The target was a lysozyme from Prevotellaceae.

Target sequence: MQITDTLLQKLMEMEGCRLSAYRDEGGVPTIGYGHTRGVRMGDRISPQQARDWLLQDATEVMRQVRRLHVARTEAQLEALTSFAFNVGIGRLKQSTLLKTIRQGGSKAAIQRQFKRWVYAGGSKLPGLVARRQWEAEHFFAPSYPTDDEIIDRV

Starting minibinder sequence: DFEDDVDEILEENPNLSKKQKKQIRKAAKKLKKKLPKDLSWILSGILDLIEDDPDIFLELVEFGSDKAIEFLLAKYR

In silico complex, binder last:
């Protein structure tokens, strides 16, 4: 599965875009929709380059989520990709969310774990609450099996 | 708020004594006050750690808030 135009648009809506390099909260030079690889302070990019790097970065995050072998549907893969893109793949890997999914937790338990990740800058942010709500709902949306799941079904 | 989210997690855990829950609430509140403002995810990481391994959380805060922050940064990098 590749990043759909629908998911890419959703990521663009939920991520801020800045066309001049800035330092993120950790002091890392960042540009576009959160792109950090090779960025130096003083860099500028076009809107198209920001979109192209978002597609590249989201594609890599999706690859990393696929390697966790927890998404059985395309919607689950998209929800986890959006989550990992925002909070980081390392945080997903170490999260109670992932543990709950692997253990076969209930819909309520899984959705509650998505909704734990709502704090930034010392406060609960309405934008993160809305994003986690969308991801939690999307994880359980009707959807096609992933390519890996189809192969395993025989 | 953050304290309410902590309370929700603690009430869901039957393996914690009332004393342990009180200790975790107090430690989480103290840690929140000492957090660097530029760490966007750290409060969510605290909630996740309290839920996943409250004994580790208590141990870290006993060594000090700086140790707890260092652990969270390493764990969730």
């Amino acid at each position: 599965m590749q990043i759909t135009d629908t998911l890419l648009q959703k990521l663009m809506e939920m991520e801020g875009c800045r066309l001049s390099a800035y330092r993120d909260e950790g002091g890392v030079p960042t540009i576009g929709y959160g792109h950090t690889r090779g960025v130096r302070m003083g860099d500028r990019i076009s809107p198209q380059q920001a979109r192209d790097w978002l597609l590249q970065d989201a594609t890599e995050v999706m690859r990393q989520v696929r390697r966790l072998h927890v998404a059985r549907t395309e919607a689950q893969l998209e929800a986890l990709t959006s989550f990992a893109f925002n909070v980081g793949i390392g945080r997903l890997k170490q999260s109670t969310l992932l543990k709950t999914i692997r253990q076969g937790g209930s819909k309520a338990a899984i959705q509650r774990q998505f909704k734990r990740w709502v704090y930034a800058g010392g406060s609960k942010l309405p934008g993160l609450v809305a994003r986690r709500q969308w991801e939690a709902e999307h994880f359980f949306a009707p959807s096609y099996p992933t390519d890996d799941e189809i192969i395993d079904r025989v | 708020d953050f304290e309410d989210d902590v309370d929700e997690i603690l009430e869901e855990n039957p393996n914690l004594s009332k004393k342990q829950k009180k200790q975790i609430r107090k430690a989480a509140k103290k840690l929140k006050k000492k957090l660097p403002k530029d760490l966007s995810w750290i409060l969510s990481g605290i909630l996740d750690l309290i839920e996943d391994d409250p004994d580790i959380f208590l141990e870290l805060v006993e060594f000090g808030s700086d140790k707890a922050i260092e652990f969270l940064l390493a764990k969730y990098r």

All structures and binding effects described here, however plausible, were computed rather than measured.

Trial 1 combined D1Y, L47W and D48T, and once these swaps were introduced, the predicted interaction weakened greatly. In the starting binder, Asp1 had made a backbone hydrogen bond to target Tyr119, Leu47 had rested against that same tyrosine, and Asp48 had hydrogen-bonded to target Thr96. The variant could not be placed reliably, so the loss could not be traced to any one swap. The starting sequence remained the working design.

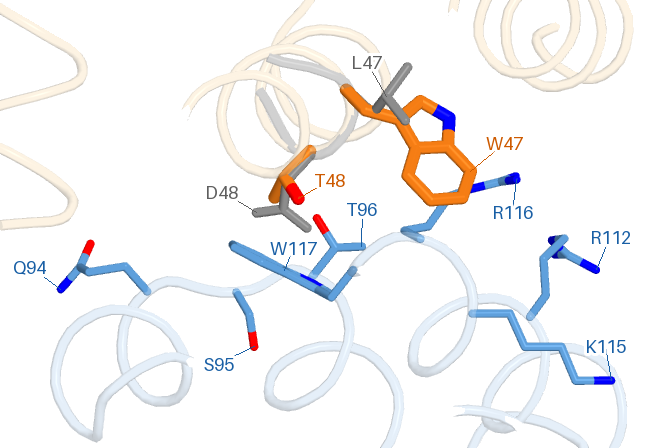
D48T and L47W overlaid on the earlier pose near target Thr96, Arg116 and Trp117, with old side chains gray, new ones orange and target residues blue. The close-ups each come from a single predicted structure, whose polar contacts are dashed; the text goes by what most predictions agree on, which may be fewer bonds.

Trial 2 made the single swap K75Y, which the calculations indicated favored complex formation. Lys75, in the binder's fifth helix, had only grazed target Gln94, whereas tyrosine lay against it and formed a hydrogen bond. A broad ring with a polar tip probably suited the glutamine better than a flexible lysine did. Elsewhere, binder Asp52 gained a hydrogen bond to target Thr96, while the losses included binder Glu8's salt bridge to target Arg116. K75Y entered the working design.

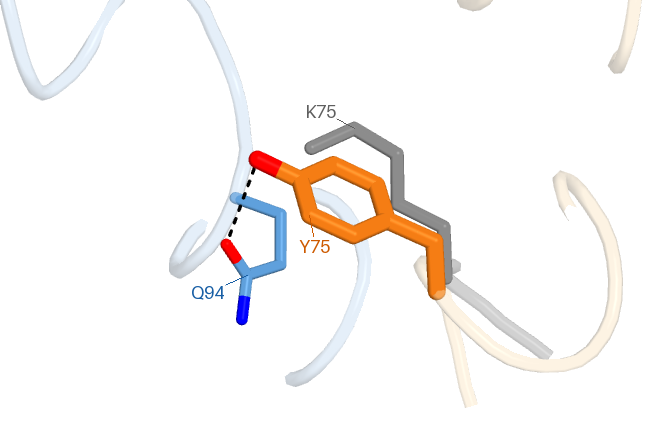
K75Y beside target Gln94.

In trial 3, the Y76T mutant was predicted to be strongly affinity-reducing. Binder Tyr76 had nestled against target Arg91, Gln94 and Trp117, and with threonine no dependable binding arrangement emerged. The short, branched side chain presumably could not span the surface that the aromatic ring had covered. Tyr76 was retained.

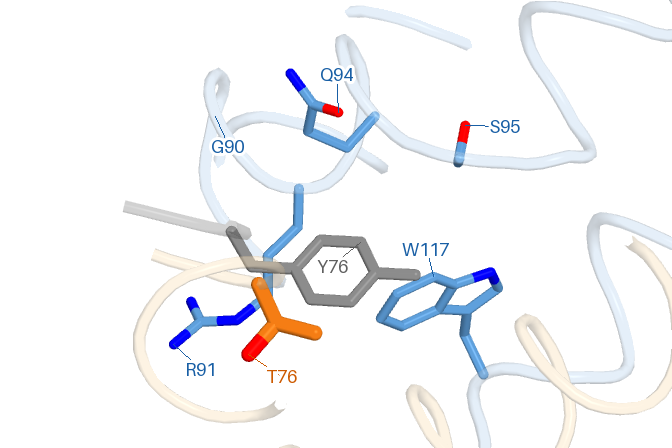
Y76T among target Arg91, Gln94 and Trp117.

Trial 4 introduced L47D, A68L and Y75K, after which the computed affinity was far lower. Binder Leu47 had leaned on target Arg116, but aspartate scarcely reached it despite their opposite charges. Binder Lys75 still lay against target Gln94 but lacked tyrosine's hydrogen bond, and binder position 68 had no stable contact in either form. The lost packing and hydrogen bond may both have mattered, and none of the swaps was kept.

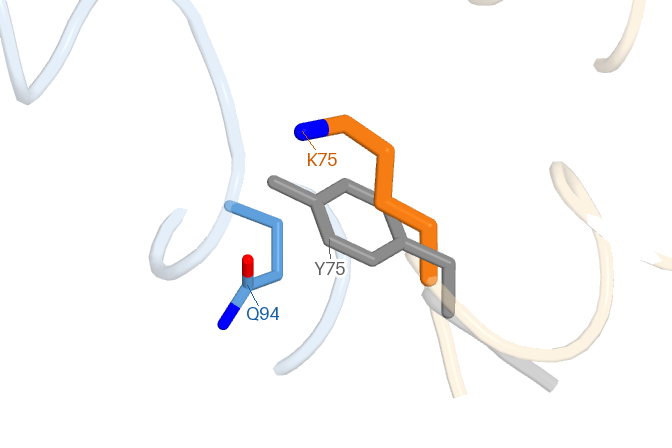
Y75K next to target Gln94.

With S40Q, in trial 5, the binder was predicted to hold the target far less firmly. Ser40, in the binder's third helix, had sat against target Ala120 and hydrogen-bonded to the backbone of target Gly122. The glutamine variant had no trustworthy placement. Glutamine can also form hydrogen bonds, so its length was the likelier problem this close to the target loop. Serine stayed.

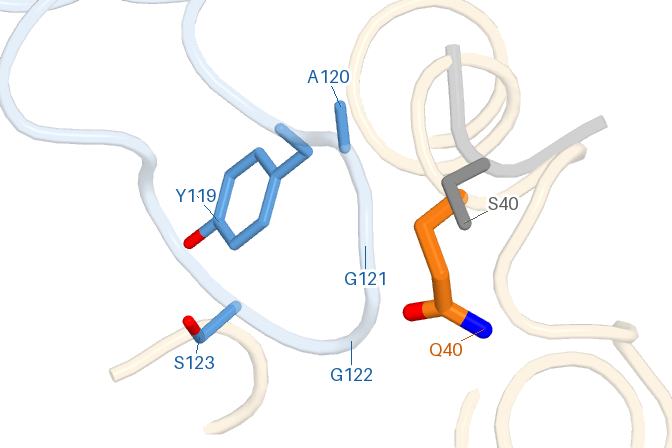
S40Q alongside the target stretch from Tyr119 to Ser123.

Trial 6 brought together F2N, E8M and S44A, and versus the working design, this variant was expected to bind far worse. Binder Phe2 had packed against target Tyr119, while binder Ser44 had touched target Trp117 and hydrogen-bonded to the backbone of target Arg116. Binder Glu8 had only brushed target Arg112. No convincing complex was obtained, and the set was discarded. The earlier contacts made F2N and S44A the likelier causes, though neither was tested alone.

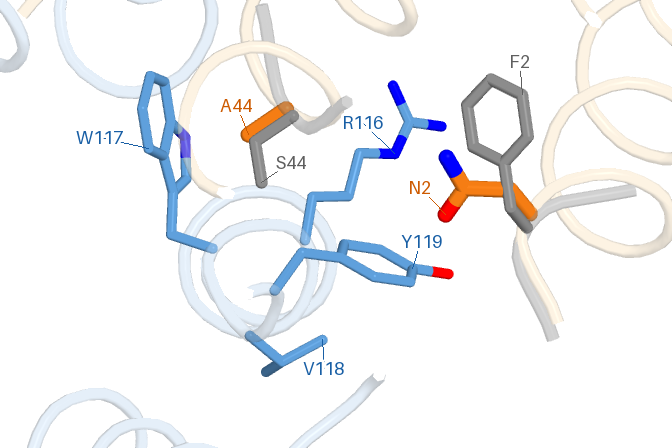
S44A and F2N overlaid on the earlier pose, with target Arg116, Trp117, Val118 and Tyr119.

Once G45A, D48T and L72F were introduced in trial 7, the modelled interaction strengthened. Binder Asp48 had hydrogen-bonded to target Thr96, whereas threonine settled against target Arg116, and binder Ser44 regained a hydrogen bond to the backbone of target Val118. Binder position 45 still only skimmed target Trp117, and position 72 still lacked a lasting contact. Alanine may have steadied the helix, as it often does in place of glycine, but the gain could only be credited to the group. All three swaps joined the working design, showing that D48T, rejected with its partners in trial 1, was acceptable in this setting.

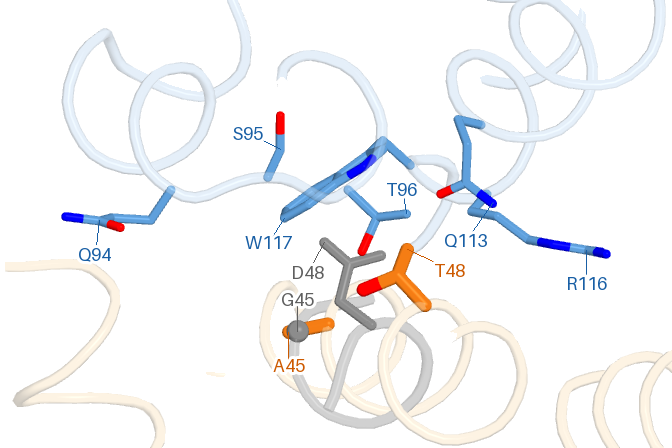
D48T and G45A near target Thr96, Arg116 and Trp117.

Trial 8 tested I69V, and the calculations indicated that it heavily disfavored complex formation. Binder Ile69 had made no persistent contact with the target, yet the valine variant could not be positioned with confidence. The contacts did not explain this result. One possibility was that the smaller side chain loosened the internal packing of the fifth helix, which carried binder Tyr75 and Tyr76. The swap was dropped.

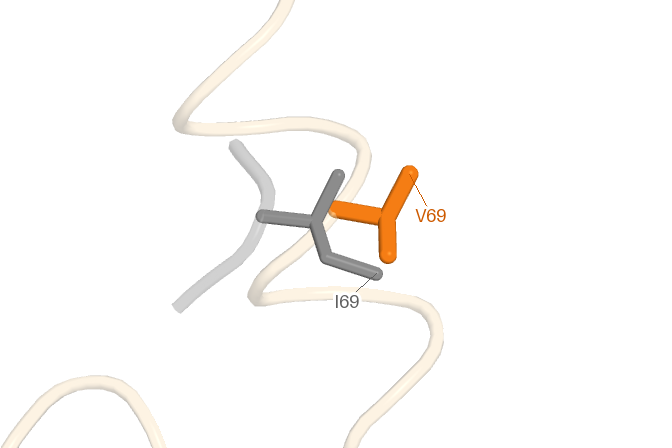
I69V, with no target residue near enough to be drawn.

In trial 9, the mutant carrying N13Q, L35I and L73K was classed by prediction as affinity-enhancing. Binder positions 13 and 35 lay in loops and position 73 in the fifth helix, and none engaged the target consistently before or after. The only new contact was binder Ser40 resting against target Tyr119. An indirect adjustment of the binder's shape was plausible, though no individual swap could be credited. All three were carried into the working design.

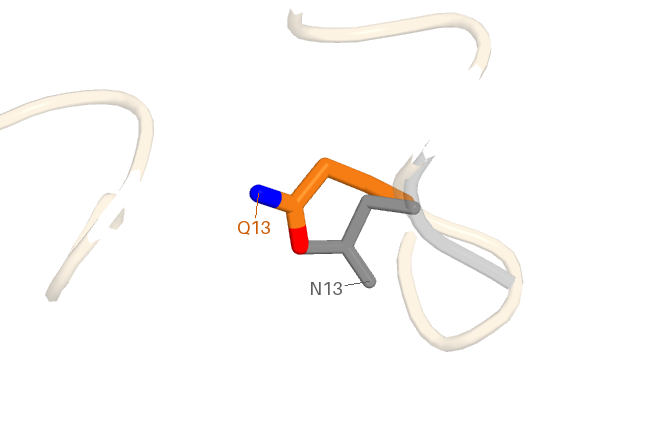
N13Q, with no target residue within drawing range.

After I9D, in trial 10, the predicted affinity was lower. Ile9, in the binder's first helix, had packed against target Arg116, and aspartate instead formed salt bridges with target Arg112 and Arg116. However, binder Ser44 lost its hydrogen bond to target Val118, and binder Thr48 and Asp52 lost their packing against target Arg116 and Thr96, respectively. The new charge pairs apparently did not repay those losses, perhaps because charged groups must shed water to meet. Isoleucine was kept.

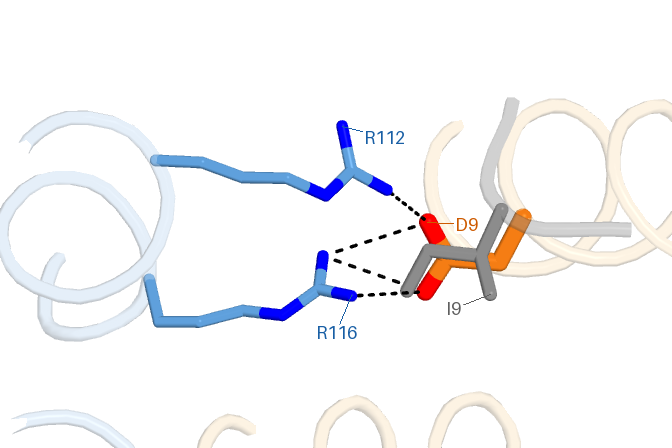
I9D facing target Arg112 and Arg116.

With I9E, Y75T and R77Q, in trial 11, the modelled binder held the target much less firmly. Binder Glu9 formed the same salt bridges as aspartate had, accompanied by the same losses elsewhere. In addition, binder Tyr75 had by then been hydrogen-bonding to target Gln94 and Lys99, whereas threonine hardly met Gln94. Binder position 77 remained marginal to the interface. Losing the tyrosine probably compounded the cost of an acid at position 9, and the working design stood.

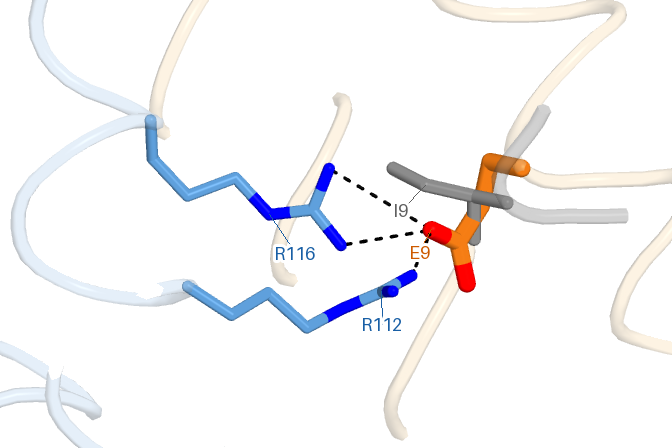
I9E facing target Arg112 and Arg116.

Trial 12 combined W41Y, A45W and Y75Q, which were predicted to bind far worse than the working design. Binder Trp41 had lain against target Arg91 and Trp117, with binder Ala45 at the edge of Trp117. The variant found no reliable fit and was set aside. A smaller ring at position 41, crowding at position 45 and removal of the binder's Tyr75 could each have contributed.

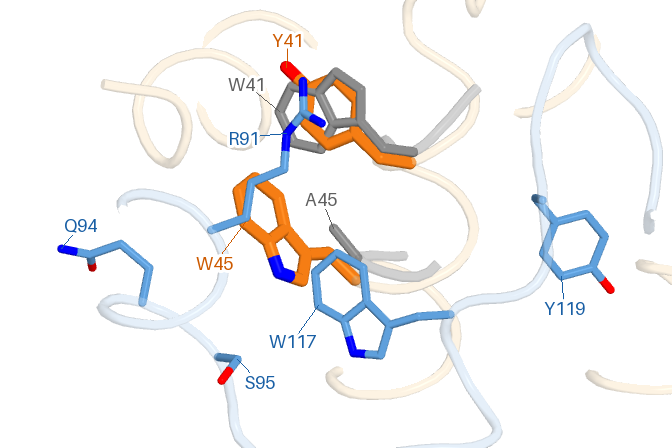
W41Y and A45W near target Arg91, Trp117 and Tyr119.

Once D38Y was introduced in trial 13, the predicted interaction persisted essentially unaltered. Asp38, in a binder loop, had touched target Glu25. Tyrosine kept that contact and extended to target Gly26, while binder Leu47 lost its packing against target Arg116. These changes may have offset each other, or the loop position may have mattered little. The working design kept Asp38.

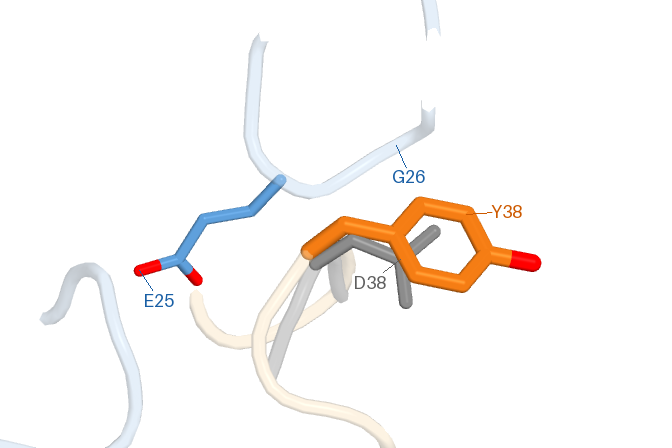
D38Y beside target Glu25 and Gly26.

Trial 14 tested Y75K alone, and the calculations indicated that it disfavored complex formation. The binder's lysine made only glancing contact with target Gln94, giving up tyrosine's packing there and its hydrogen bonds to target Gln94 and Lys99. A new hydrogen bond from binder Ser40 to the backbone of target Gly121 evidently did not compensate. This reversal of trial 2 supported the value of Tyr75, which stayed.

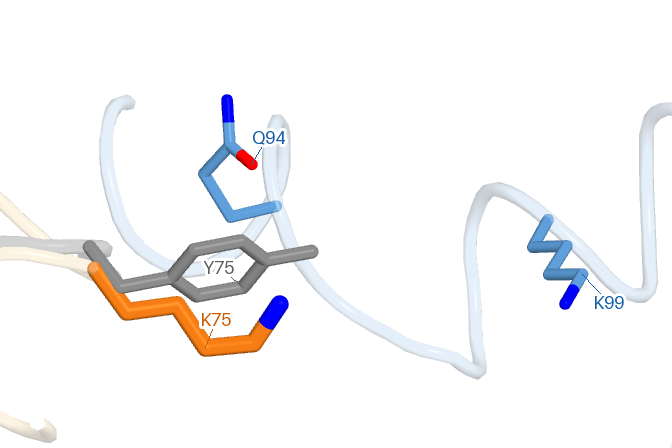
Y75K with target Gln94 and Lys99.

In trial 15, the F2G, W41L and L43F mutant was computed to be severely affinity-reducing. Binder Phe2 and Leu43 had both pressed against target Tyr119, and binder Trp41 against target Arg91 and Trp117. The variant's position on the target was too uncertain to reveal new contacts. Stripping rings from positions 2 and 41 while adding one at 43 may have spoiled the binder's fit, but the effects could not be separated. None was adopted.

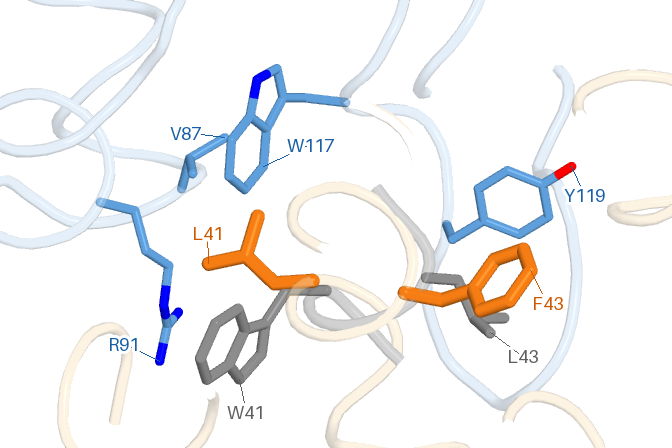
W41L and L43F overlaid on the earlier pose near target Arg91, Trp117 and Tyr119.

After K37L, Y75A and Y76S, in trial 16, the expected affinity was much lower. Binder Lys37 had rested on target Gly121, and the binder's neighboring tyrosines had together reached target Arg91, Gln94, Lys99 and Trp117. No well-defined complex emerged, and the swaps were rejected. Since replacing either tyrosine alone had already hurt the prediction, their joint removal was the probable cause, leaving the effect of K37L unknown.

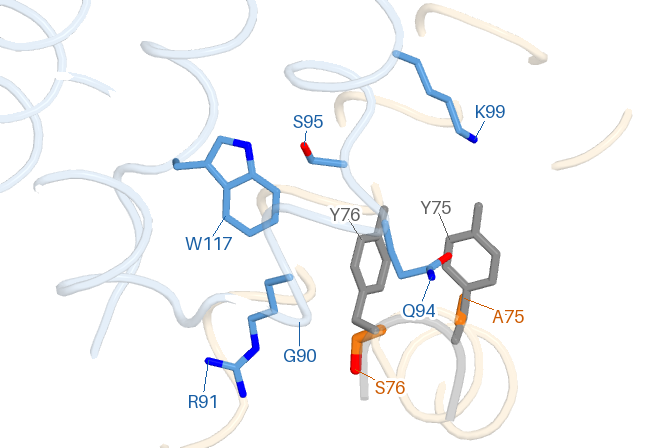
Y76S and Y75A among target Arg91, Gln94, Lys99 and Trp117.

With S40E, E51Y and Y76R, in trial 17, the binder's predicted hold on the target was far weaker. Binder Glu51 had formed salt bridges with target Arg112 and Arg116 and a hydrogen bond with target Gln113, and neutral tyrosine could not supply that charge. The variant, which could not be placed credibly, also lacked the binder's small Ser40 and aromatic Tyr76, both already sensitive to replacement. The cost of E51Y itself therefore remained uncertain, and the working design was unchanged.

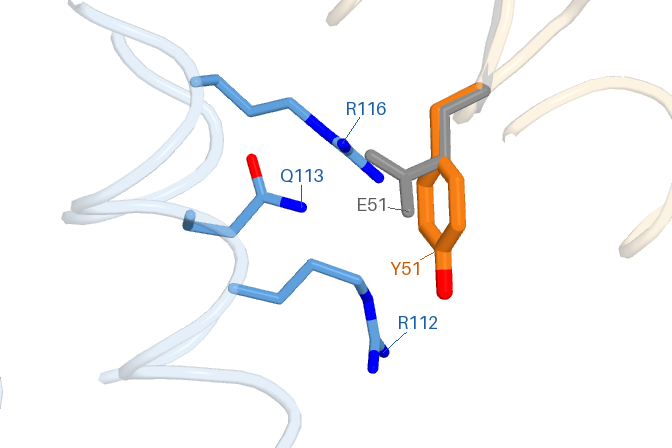
E51Y overlaid on the earlier pose, with target Arg112, Gln113 and Arg116.

Trial 18 introduced F2L, Y75K and Y76E, and versus the working design, predicted binding was far worse. Binder Leu2 preserved the contacts with target Tyr119, but binder Lys75 scarcely reached target Gln94. Binder Glu76 stayed against target Arg91 and gained a salt bridge to it, while losing target Gln94 and Trp117. Among other shifts, binder Ser44 lost its hydrogen bond to target Val118. A new charge pair again seemed a poor substitute for packing, and the swaps were not kept.

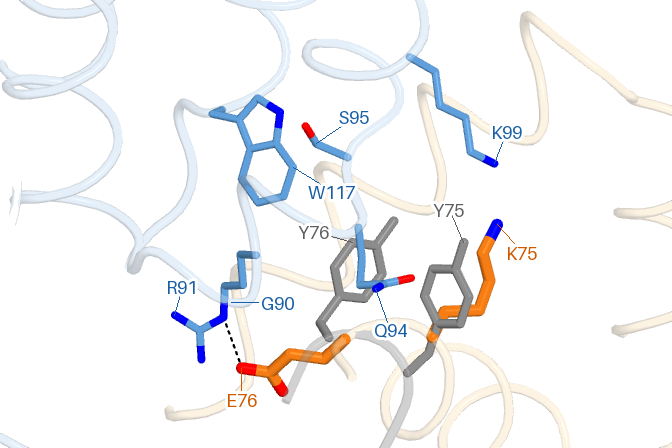
Y76E and Y75K near target Arg91, Gln94, Lys99 and Trp117.

The best design overall was the working design established in trial 9. It carried N13Q, L35I, G45A, D48T, L72F, L73K and K75Y, had a confidently modelled interface, and was predicted to bind far better than the start.

Final sequence: DFEDDVDEILEEQPNLSKKQKKQIRKAAKKLKKKIPKDLSWILSAILTLIEDDPDIFLELVEFGSDKAIEFFKAYYR

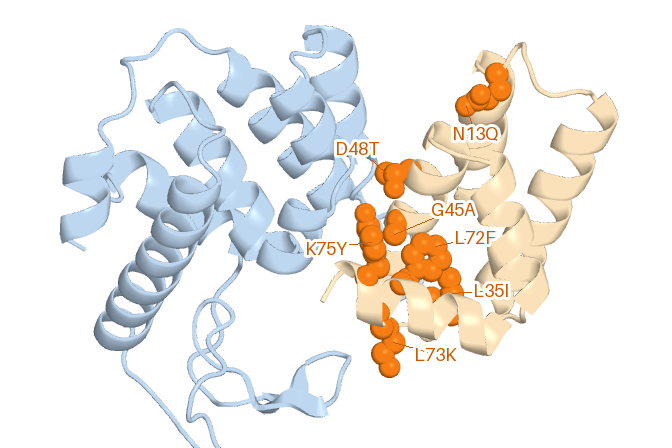
The whole final complex, with the target pale blue, the binder pale orange and side chains that differ from the start as orange spheres.

Taken together, the predictions favored aromatic side chains against target Arg91, Gln94 and Trp117. The clearest evidence was for binder Tyr76, which spanned that patch, and Tyr75, which added hydrogen bonds to target Gln94 and Lys99. Binder Trp41 shared the surface but was changed only in combinations. Along the target stretch from Arg116 to Gly122, the favored design used small polar side chains, Ser40 and probably Ser44, to bond with the backbone, while binder Phe2 and Leu43 packed against target Tyr119 and binder Asp5 paired with target Lys124. Target Arg116 appeared best served by a mixture of packing, from binder Ile9, Leu47 and Thr48, and negative charge, from binder Glu51.

The predictions argued against replacing either of the binder's tyrosines at 75 and 76, lengthening its Ser40, or trading its Ile9 for an acid, even when salt bridges resulted. They also favored keeping binder Ile69, a position without stable target contact where even a small trim was costly.